Target, a nuclear transport factor 2 family protein from unclassified Massilia: MPNHVPAEIADAEARLHEAMLASDLTVLDELIDHGLIFTNHLGQVFGKHDDLDTHRSGLLRLARMDPSEMRVVVDGDCAIVSVRVAVAGQFGRSPFSADLRYSRVWRRAPDGAWRLVAAHASEIRAPAP

Starting minibinder, 70 residues: SLKEELEEELEEEIEILEDKREEEIEKNEGDDDDDDVRAIQFRKFQEAQSVYIKFMRQIRRVEEEEERRR

In silico complex, binder last:
Amino acid sequence: MPNHVPAEIADAEARLHEAMLASDLTVLDELIDHGLIFTNHLGQVFGKHDDLDTHRSGLLRLARMDPSEMRVVVDGDCAIVSVRVAVAGQFGRSPFSADLRYSRVWRRAPDGAWRLVAAHASEIRAPAP
Amino acid sequence: SLKEELEEELEEEIEILEDKREEEIEKNEGDDDDDDVRAIQFRKFQEAQSVYIKFMRQIRRVEEEEERRR
């Protein structure tokens, strides 16, 4: 069956990445649910305030978020996204890059807006030769 | 204030972490493997972000406690 990504979910994902790249606190505050559970690739768990604080600090400056291999399952007001994202940026003076796979859960609010309620990142490592 | 002291400590810890990152990368430059350096850089970013978040959580708790004592 062909991979189908509903336009609303593709738009939410794109808005999220654009806001992260710009550290756009207004858009991030709109997109992220107050109860966000984000688990990073080291198993550490963060909430919405932690994410907003990081962007507000000026320490995180993302230069690239390139999504690929997006898959979406929609069930009612819930959307589960799997997406590969090549990221690059810096934290303070320290540059970084990684190839990540996110699992994200979006929920449609009564006002029709999709909000991010969960995210889990895994690192994609190149296979050994 | 306690908030200001925590903020100063955070800045110092971030500087220490950045200095240690440079040290670790210098040790690995002899092998010149871009994947090794990239892995070090990403782990150090995550460590620094985690330190930043831990301090910000402490600062928020101090602010909340000070408000309750007013």
């Amino acid at each position: 069956m062909p991979n189908h990504v509903p336009a609303e979910i593709a738009d939410a994902e794109a808005r999220l990445h654009e806001a992260m790249l710009a550290s756009d606190l207004t858009v991030l505050d709109e997109l992220i649910d107050h109860g966000l559970i984000f688990t990073n690739h080291l198993g550490q768990v963060f909430g919405k305030h932690d994410d907003l604080d990081t962007h507000r600090s000026g320490l995180l400056r993302l230069a690239r978020m390139d999504p690929s291999e997006m898959r979406v399952v929609v069930d009612g007001d819930c959307a589960i996204v799997s997406v590969r994202v090549a990221v690059a940026g810096q934290f303070g003076r320290s540059p970084f890059s990684a190839d990540l796979r996110y699992s994200r859960v979006w929920r449609r609010a009564p006002d029709g807006a999709w909000r991010l309620v969960a995210a889990h990142a895994s690192e994609i490592r190149a296979p050994a030769p | 204030s306690l908030k200001e002291e925590l903020e100063e400590e955070l800045e110092e810890e971030i500087e220490i972490l950045e200095d240690k990152r440079e040290e670790e990368i210098e040790k690995n430059e002899g092998d010149d493997d871009d994947d090794d350096v990239r892995a070090i850089q990403f782990r150090k970013f995550q460590e620094a972000q985690s330190v930043y978040i831990k301090f910000m959580r402490q600062i928020r708790r101090v602010e909340e406690e000070e408000e309750r004592r007013r």

The target's site combines nonpolar residues, including F46, L59, F91 and F96, with the charges of D50, D53, R93 and R125. The binder's first helix faces target R93 and S94, while its second runs across the rest of the site. All structures and outcomes here are computed, and no experiment backs them. Each round edits the parent sequence, meaning the best design so far.

Problem 1. Would you expect E22Q/Y52N to destabilise the complex?

Solution. No, predicted stability stays about the same, so the parent sequence stands. Binder Q22 gives up a salt bridge to target R93. Binder N52 keeps target F91 but loses the tyrosine's contacts with D53, S57 and L59. The contacts do not explain why these losses cost so little.

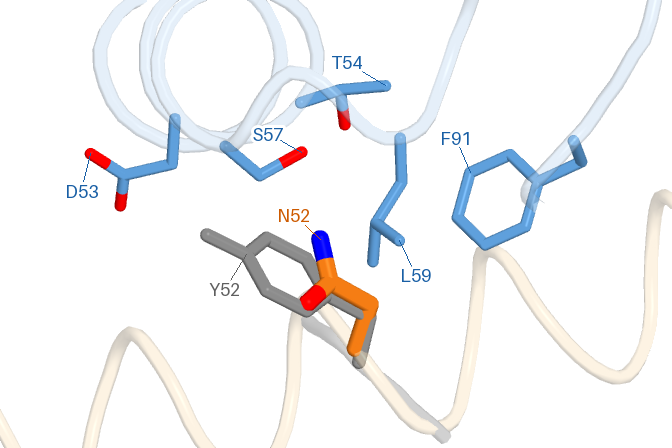
Y52N beside target D53, S57, L59 and F91, with the old side chain gray, the new one orange and target residues blue. These views use one predicted model apiece and draw its polar contacts as dashes; the description keeps to bonds found in a majority of the models.

Problem 2. Does R38Y/F45Y/R60N strengthen binding?

Solution. No, predicted binding gets far weaker, and the binder can no longer be placed reliably. In the parent sequence, R38 hydrogen-bonds to target S97, F45 rests against target L60, F91 and F96, and R60 pairs with target D53. Removing both arginines or bringing a hydroxyl into a nonpolar patch could be responsible.

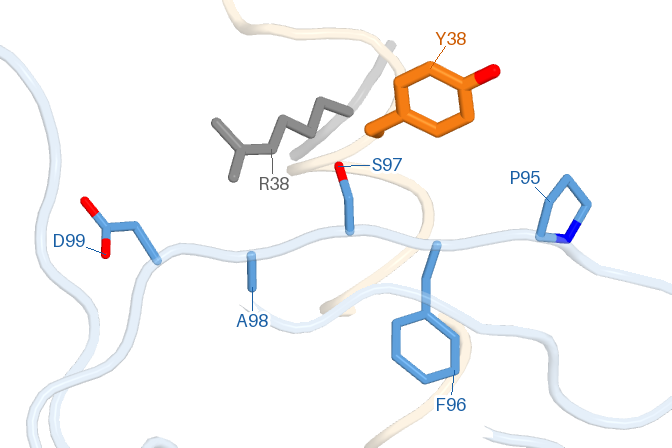
R38Y beside target F96, S97 and A98.

Problem 3. Pick the word for the E15A/E18K/R57L variant's binding: stronger or weaker?

Solution. Far weaker in the prediction, which finds no trustworthy arrangement of the two chains. The edits remove the salt bridges from binder E15 and E18 to target R93, and from binder R57 to target D50. The new lysine may also repel that target arginine.

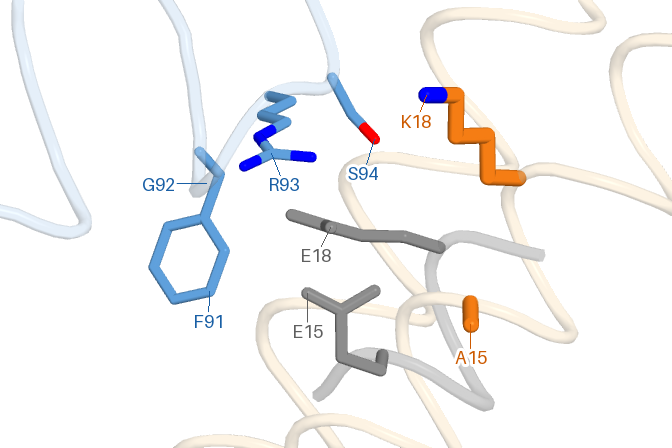
E18K and E15A beside target F91, R93 and S94.

Problem 4. Would you expect F45V/Y52F to destabilise the complex?

Solution. No, the complex is likely stabilised, and both edits enter the parent sequence. Binder V45 keeps target F91 and F96 and trades L60 for S94. Binder F52 loses a hydrogen bond to the backbone of target D53 but lies against D53, T54, S57 and L59. A plain ring may fit this surface better, though either edit could supply the gain.

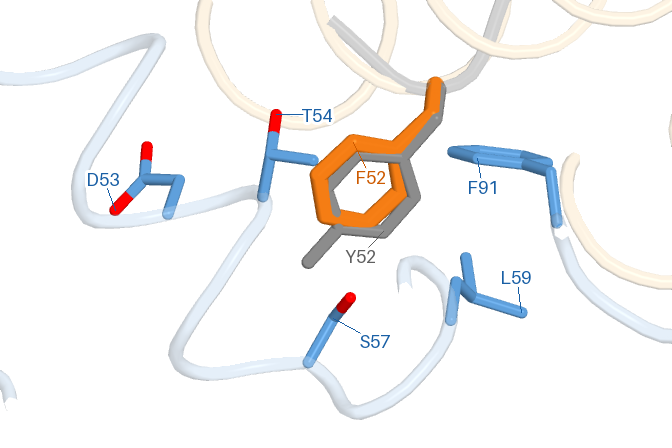
Y52F beside target D53, T54, S57 and L59.

Problem 5. Does Q41T/A48I strengthen binding?

Solution. No, modelled binding stays about the same, and neither edit is kept. Binder position 41 only grazes target P95 before and after, and I48 meets target F91 as the alanine does. The extra bulk finds no new partner.

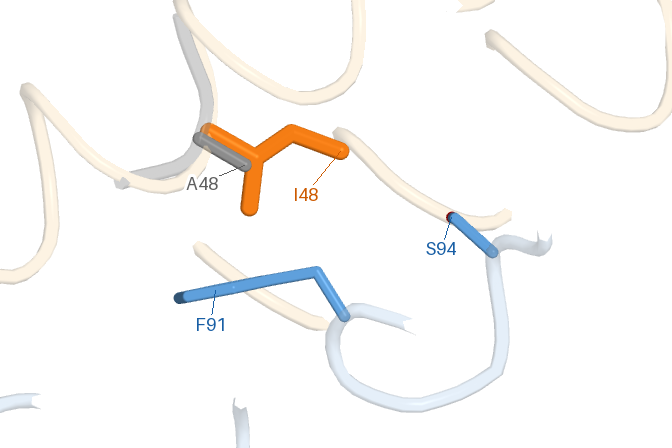
A48I beside target F91 and S94.

Problem 6. Is binding stronger or weaker with E18L/A39G/S50I?

Solution. It is predicted to be weaker. Binder L18 cannot make the glutamate's salt bridge or hydrogen bond to target R93. Binder I50 exchanges a hydrogen bond with target Q44 for packing against Q44 and F46. Glycine at binder position 39, where contact is marginal, may also loosen the second helix.

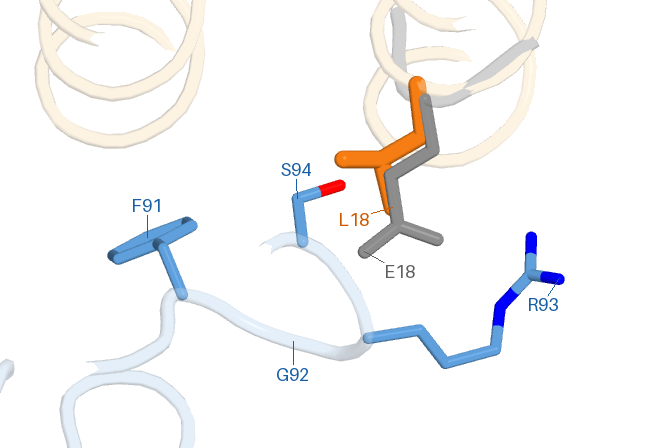
E18L beside target F91, R93 and S94.

Problem 7. Would you expect D35R/R57Q to destabilise the complex?

Solution. Yes, the complex is likely destabilised. Binder Q57 still reaches target D50, but a neutral hydrogen bond replaces the salt bridge. At binder position 35, an acid near target R125 becomes a base that skims target A126 and P127. Both edits plausibly worsen the match of charges.

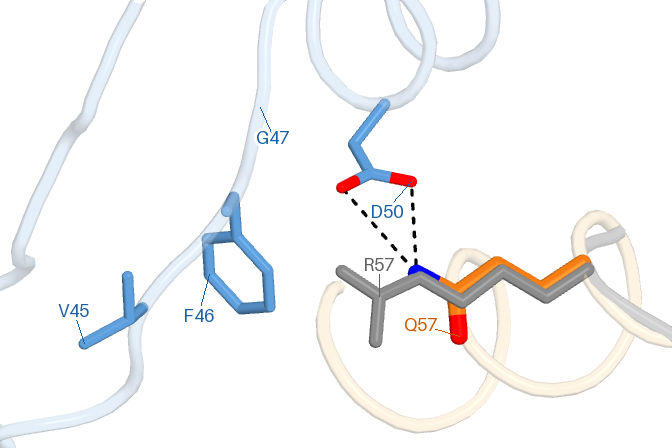
R57Q beside target V45, F46 and D50.

Problem 8. Does R21L/R38Q strengthen binding?

Solution. No, computed binding is about level, and the parent sequence stays. Binder L21 still touches target S94, although without a hydrogen bond. Binder Q38 bonds to the backbone of target S97 and contacts A98. Neither arginine's charge appears essential.

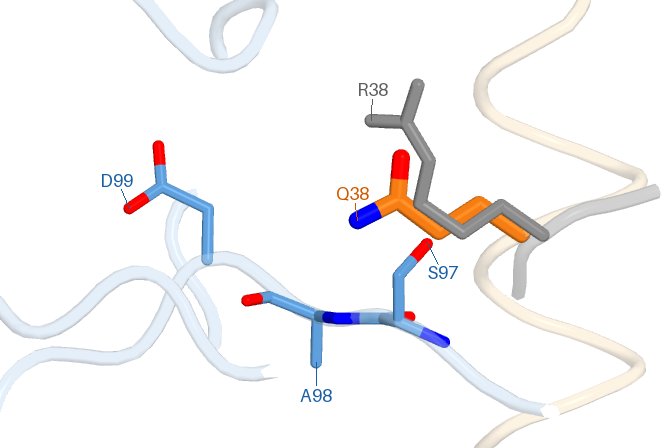
R38Q beside target S97, A98 and D99.

Problem 9. Which word fits binding after D36S/I53M: stronger or weaker?

Solution. Weaker, by prediction. Binder S36 loses the aspartate's salt bridge to target R125, while binder M53 covers target F46 and D50 much as isoleucine does. The lost charge pair is the visible suspect, but the longer, more flexible methionine may share the blame.

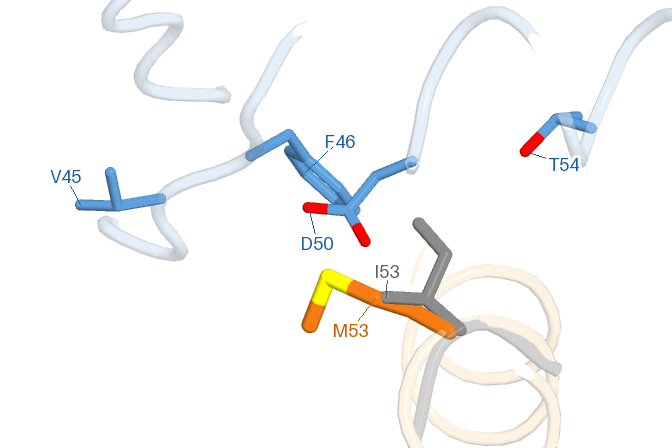
I53M beside target F46, D50 and T54.

Problem 10. Would you expect E18Y/F52Y to destabilise the complex?

Solution. Yes, lower stability is expected. Binder Y18 bonds to the backbone of target F91 but releases R93, and binder D19 and E22 lose their salt bridges to that arginine too. Binder Y52 regains its hydrogen bond to the backbone of target D53. The new bonds apparently cannot make up for the disrupted acidic cluster, and the restored hydroxyl may itself be a cost.

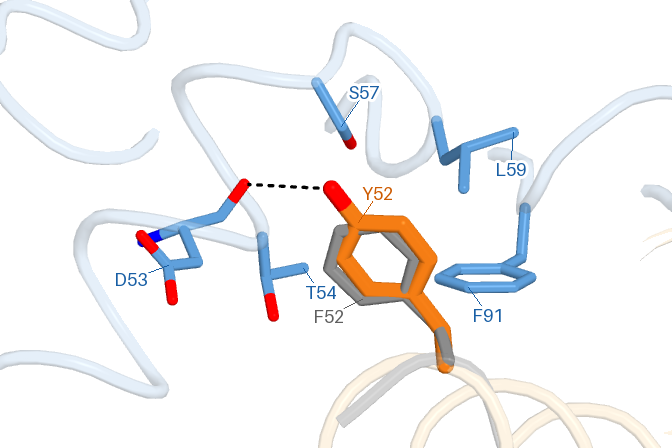
F52Y beside target D53, S57 and L59.

Problem 11. Does F42H/F52H strengthen binding?

Solution. No, predicted binding gets much weaker. Binder H42 keeps target H41, F96 and A98 and gains a hydrogen bond to E123, but loses L100. Binder H52 picks up target F91 while leaving T54 and S57. Smaller, more polar rings probably cover these patches less well than phenylalanine.

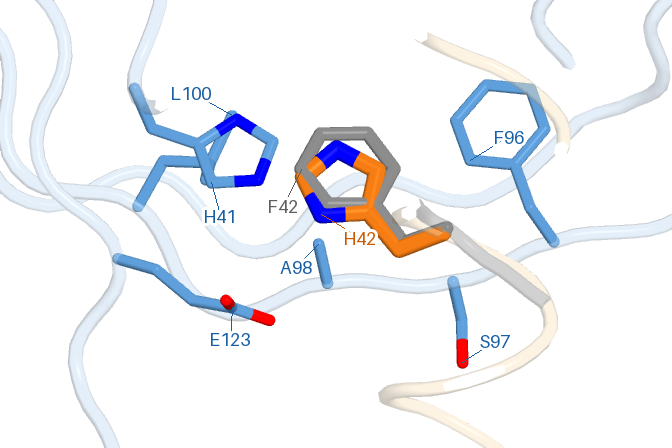
F42H beside target H41, F96, L100 and E123.

Problem 12. Pick the word for the Q46F/A48W variant's binding: stronger or weaker?

Solution. Much weaker, as modelled. Binder F46 leaves target L42 and reaches L60, F91 and F96, while binder W48 adds target L59 and G92. Meanwhile, binder R21 and R38 lose their hydrogen bonds to target S94 and S97. The large rings may lever the binder out of register.

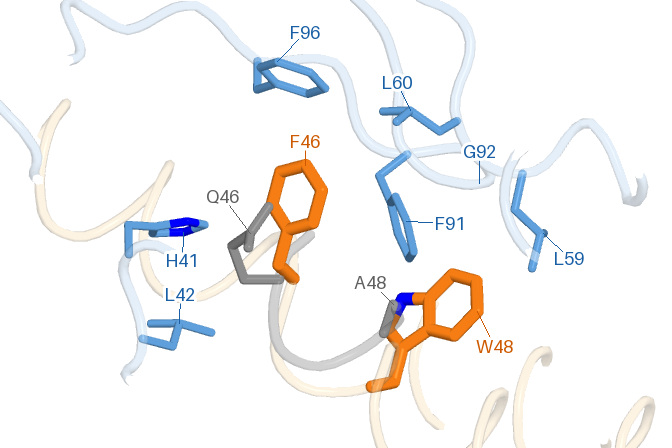
Q46F and A48W beside target H41, L59, F91 and F96.

Problem 13. Would you expect Q41E/K44T to destabilise the complex?

Solution. No, the complex is likely stabilised, and both edits carry forward. Binder E41 only brushes target P95 and F96, like the glutamine, and position 44 makes no lasting contact in either form. Binder R21 gains a hydrogen bond to the backbone of target P95, but that also appears in round 5 without benefit, so the contacts leave this gain unexplained.

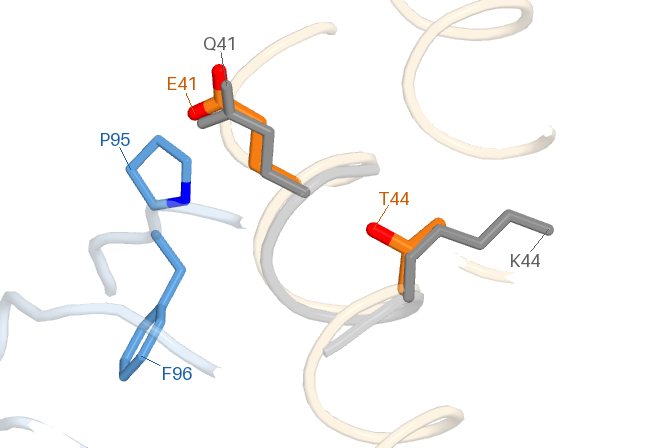
Q41E and K44T with target P95 and F96.

Problem 14. Does A48L/S50A/I53V strengthen binding?

Solution. Yes, predicted binding strengthens, and all three edits join the parent sequence. Binder L48 stays on target F91, binder V53 stays on target F46 and D50, and binder A50 gives up the hydrogen bond to target Q44. Elsewhere, binder E18, D36 and Q46 gain polar contacts with target S94, R125 and N40, respectively. Redistributing bulk may seat the helix better, though no single edit can take the credit.

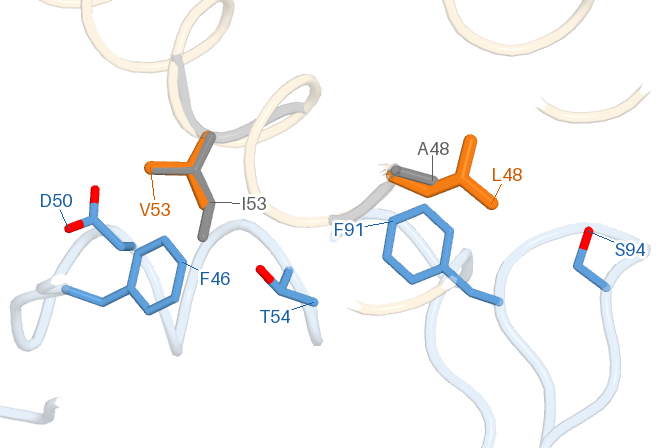
I53V and A48L beside target F46, D50 and F91.

Problem 15. Is binding stronger or weaker with E15S/Q46V?

Solution. It is computed to be weaker. Binder V46 retains target H41 and L42 but lacks the amide that bonds to N40. Binder S15 loses only a glancing contact with target R93, though binder E18 and R21 also shed hydrogen bonds. The glutamine may help hold the wider interface in position.

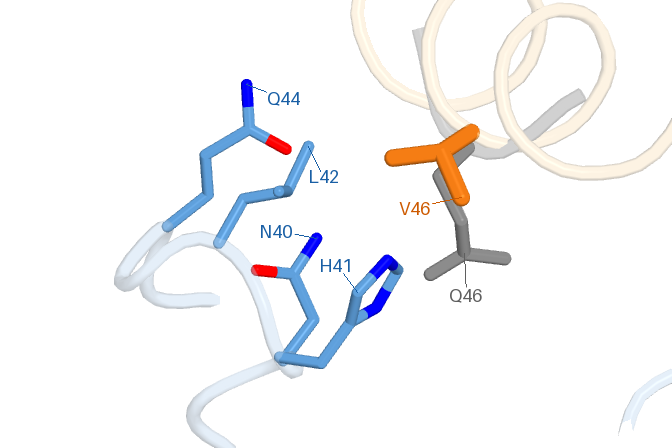
Q46V beside target N40, H41 and L42.

Problem 16. Would you expect D32G/Q49V to destabilise the complex?

Solution. No, stability likely stays about the same, and the parent sequence is retained. Binder position 32 lies in a loop with no steady partner. Binder V49 keeps target F91 but loses the hydrogen bond to T54, which suggests that this bond is dispensable.

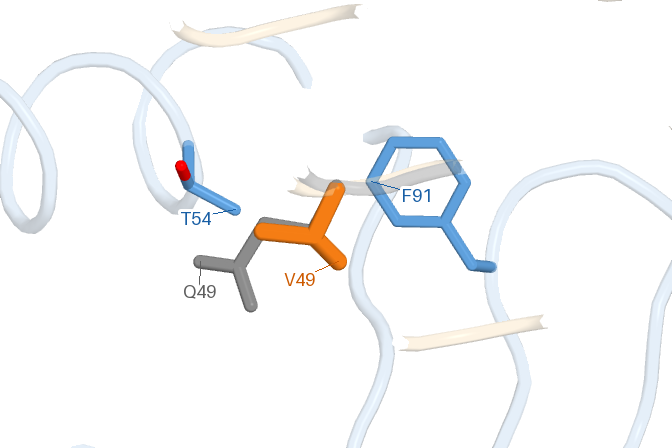
Q49V beside target T54 and F91.

Problem 17. Does I14F/F52M strengthen binding?

Solution. No, binding is expected to be far weaker. Binder M52 holds target T54 and F91 but loses D53, S57 and L59. Binder F14 settles against target L59 and F91, where isoleucine hardly reaches F91. Methionine may be a poor substitute for a flat ring, or the new ring on the first helix may crowd the patch.

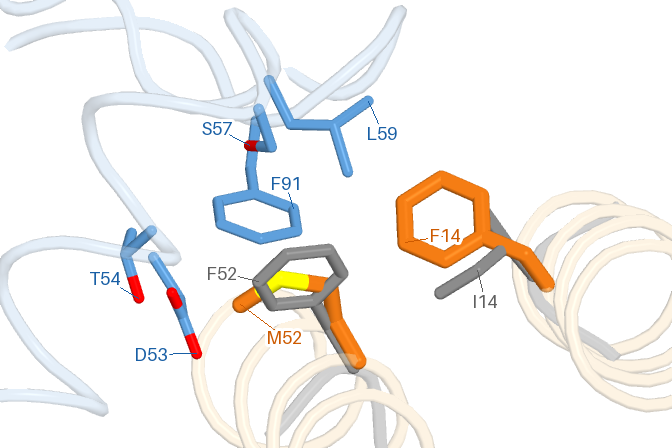
F52M and I14F beside target T54, L59 and F91.

Problem 18. Which word fits binding after E13Q/Q46V/K54A: stronger or weaker?

Solution. Weaker, in the prediction. Binder positions 13 and 54 have no lasting target contact before or after. Binder V46 again loses the hydrogen bond to target N40, and the first helix again drops polar contacts, here with target R93 and S94. Together with round 15, this points toward Q46V, although it is never tested alone.

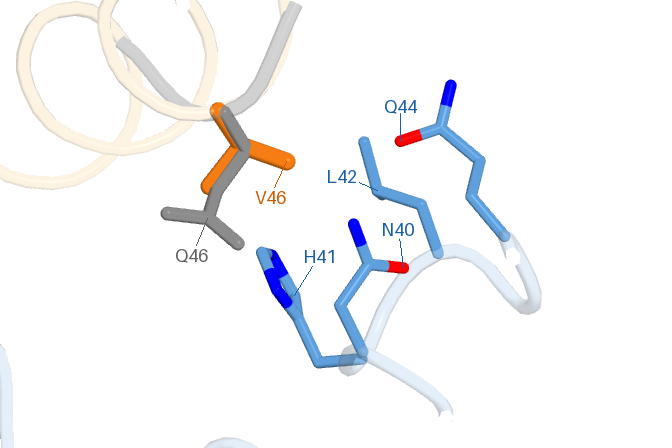
Q46V with target N40, H41, L42 and Q44.

Problem 19. Would you expect E15S/D36K to destabilise the complex?

Solution. Yes, the complex is likely destabilised. Binder K36 loses the salt bridge to target R125 and may be repelled by it. Binder S15 no longer skims target R93, and binder E18 and R21 lose the same hydrogen bonds as in round 15. Both rounds include E15S, so it may contribute too.

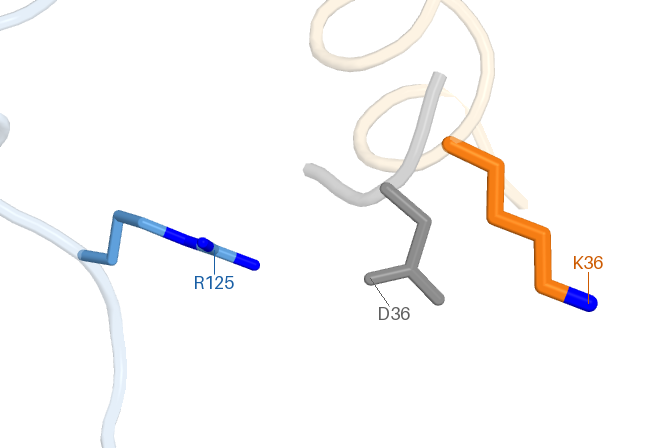
D36K with target R125.

The best design comes from round 14 and carries Q41E/K44T/F45V/A48L/S50A/Y52F/I53V. It is predicted to bind far better than the start, with a confidently modelled interface.

Final sequence: SLKEELEEELEEEIEILEDKREEEIEKNEGDDDDDDVRAIEFRTVQELQAVFVKFMRQIRRVEEEEERRR

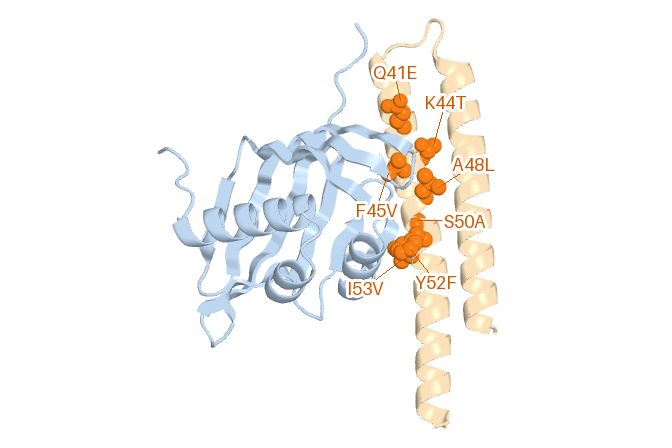
The whole final complex, with the target pale blue, the binder pale orange and side chains that differ from the start as orange spheres.

The predictions favor a binder whose second helix offers a closely fitted nonpolar face. That means phenylalanine at 42 against target H41, F96, A98 and L100, and phenylalanine at 52 against target D53, T54, S57, L59 and F91. Moderate aliphatic side chains complete the face, with binder V45 and L48 on target F91 and binder V53 on target F46. Glutamine at binder position 46 adds a hydrogen bond to target N40.

Around this core, the predictions favor complementary charges: binder E18 and its acidic neighbours for target R93, binder D36 for target R125, and binder R57 and R60 for target D50 and D53. Binder positions 21, 38 and 49 appear to tolerate leucine, glutamine and valine, respectively. Because every round combines edits, these preferences are inferences. On that footing, the changes to avoid in the binder are histidines at 42 and 52, methionine at 52 with a ring at 14, large aromatics at 46 and 48 together, valine at 46, and removal or reversal of the charge at 18, 36 or 57.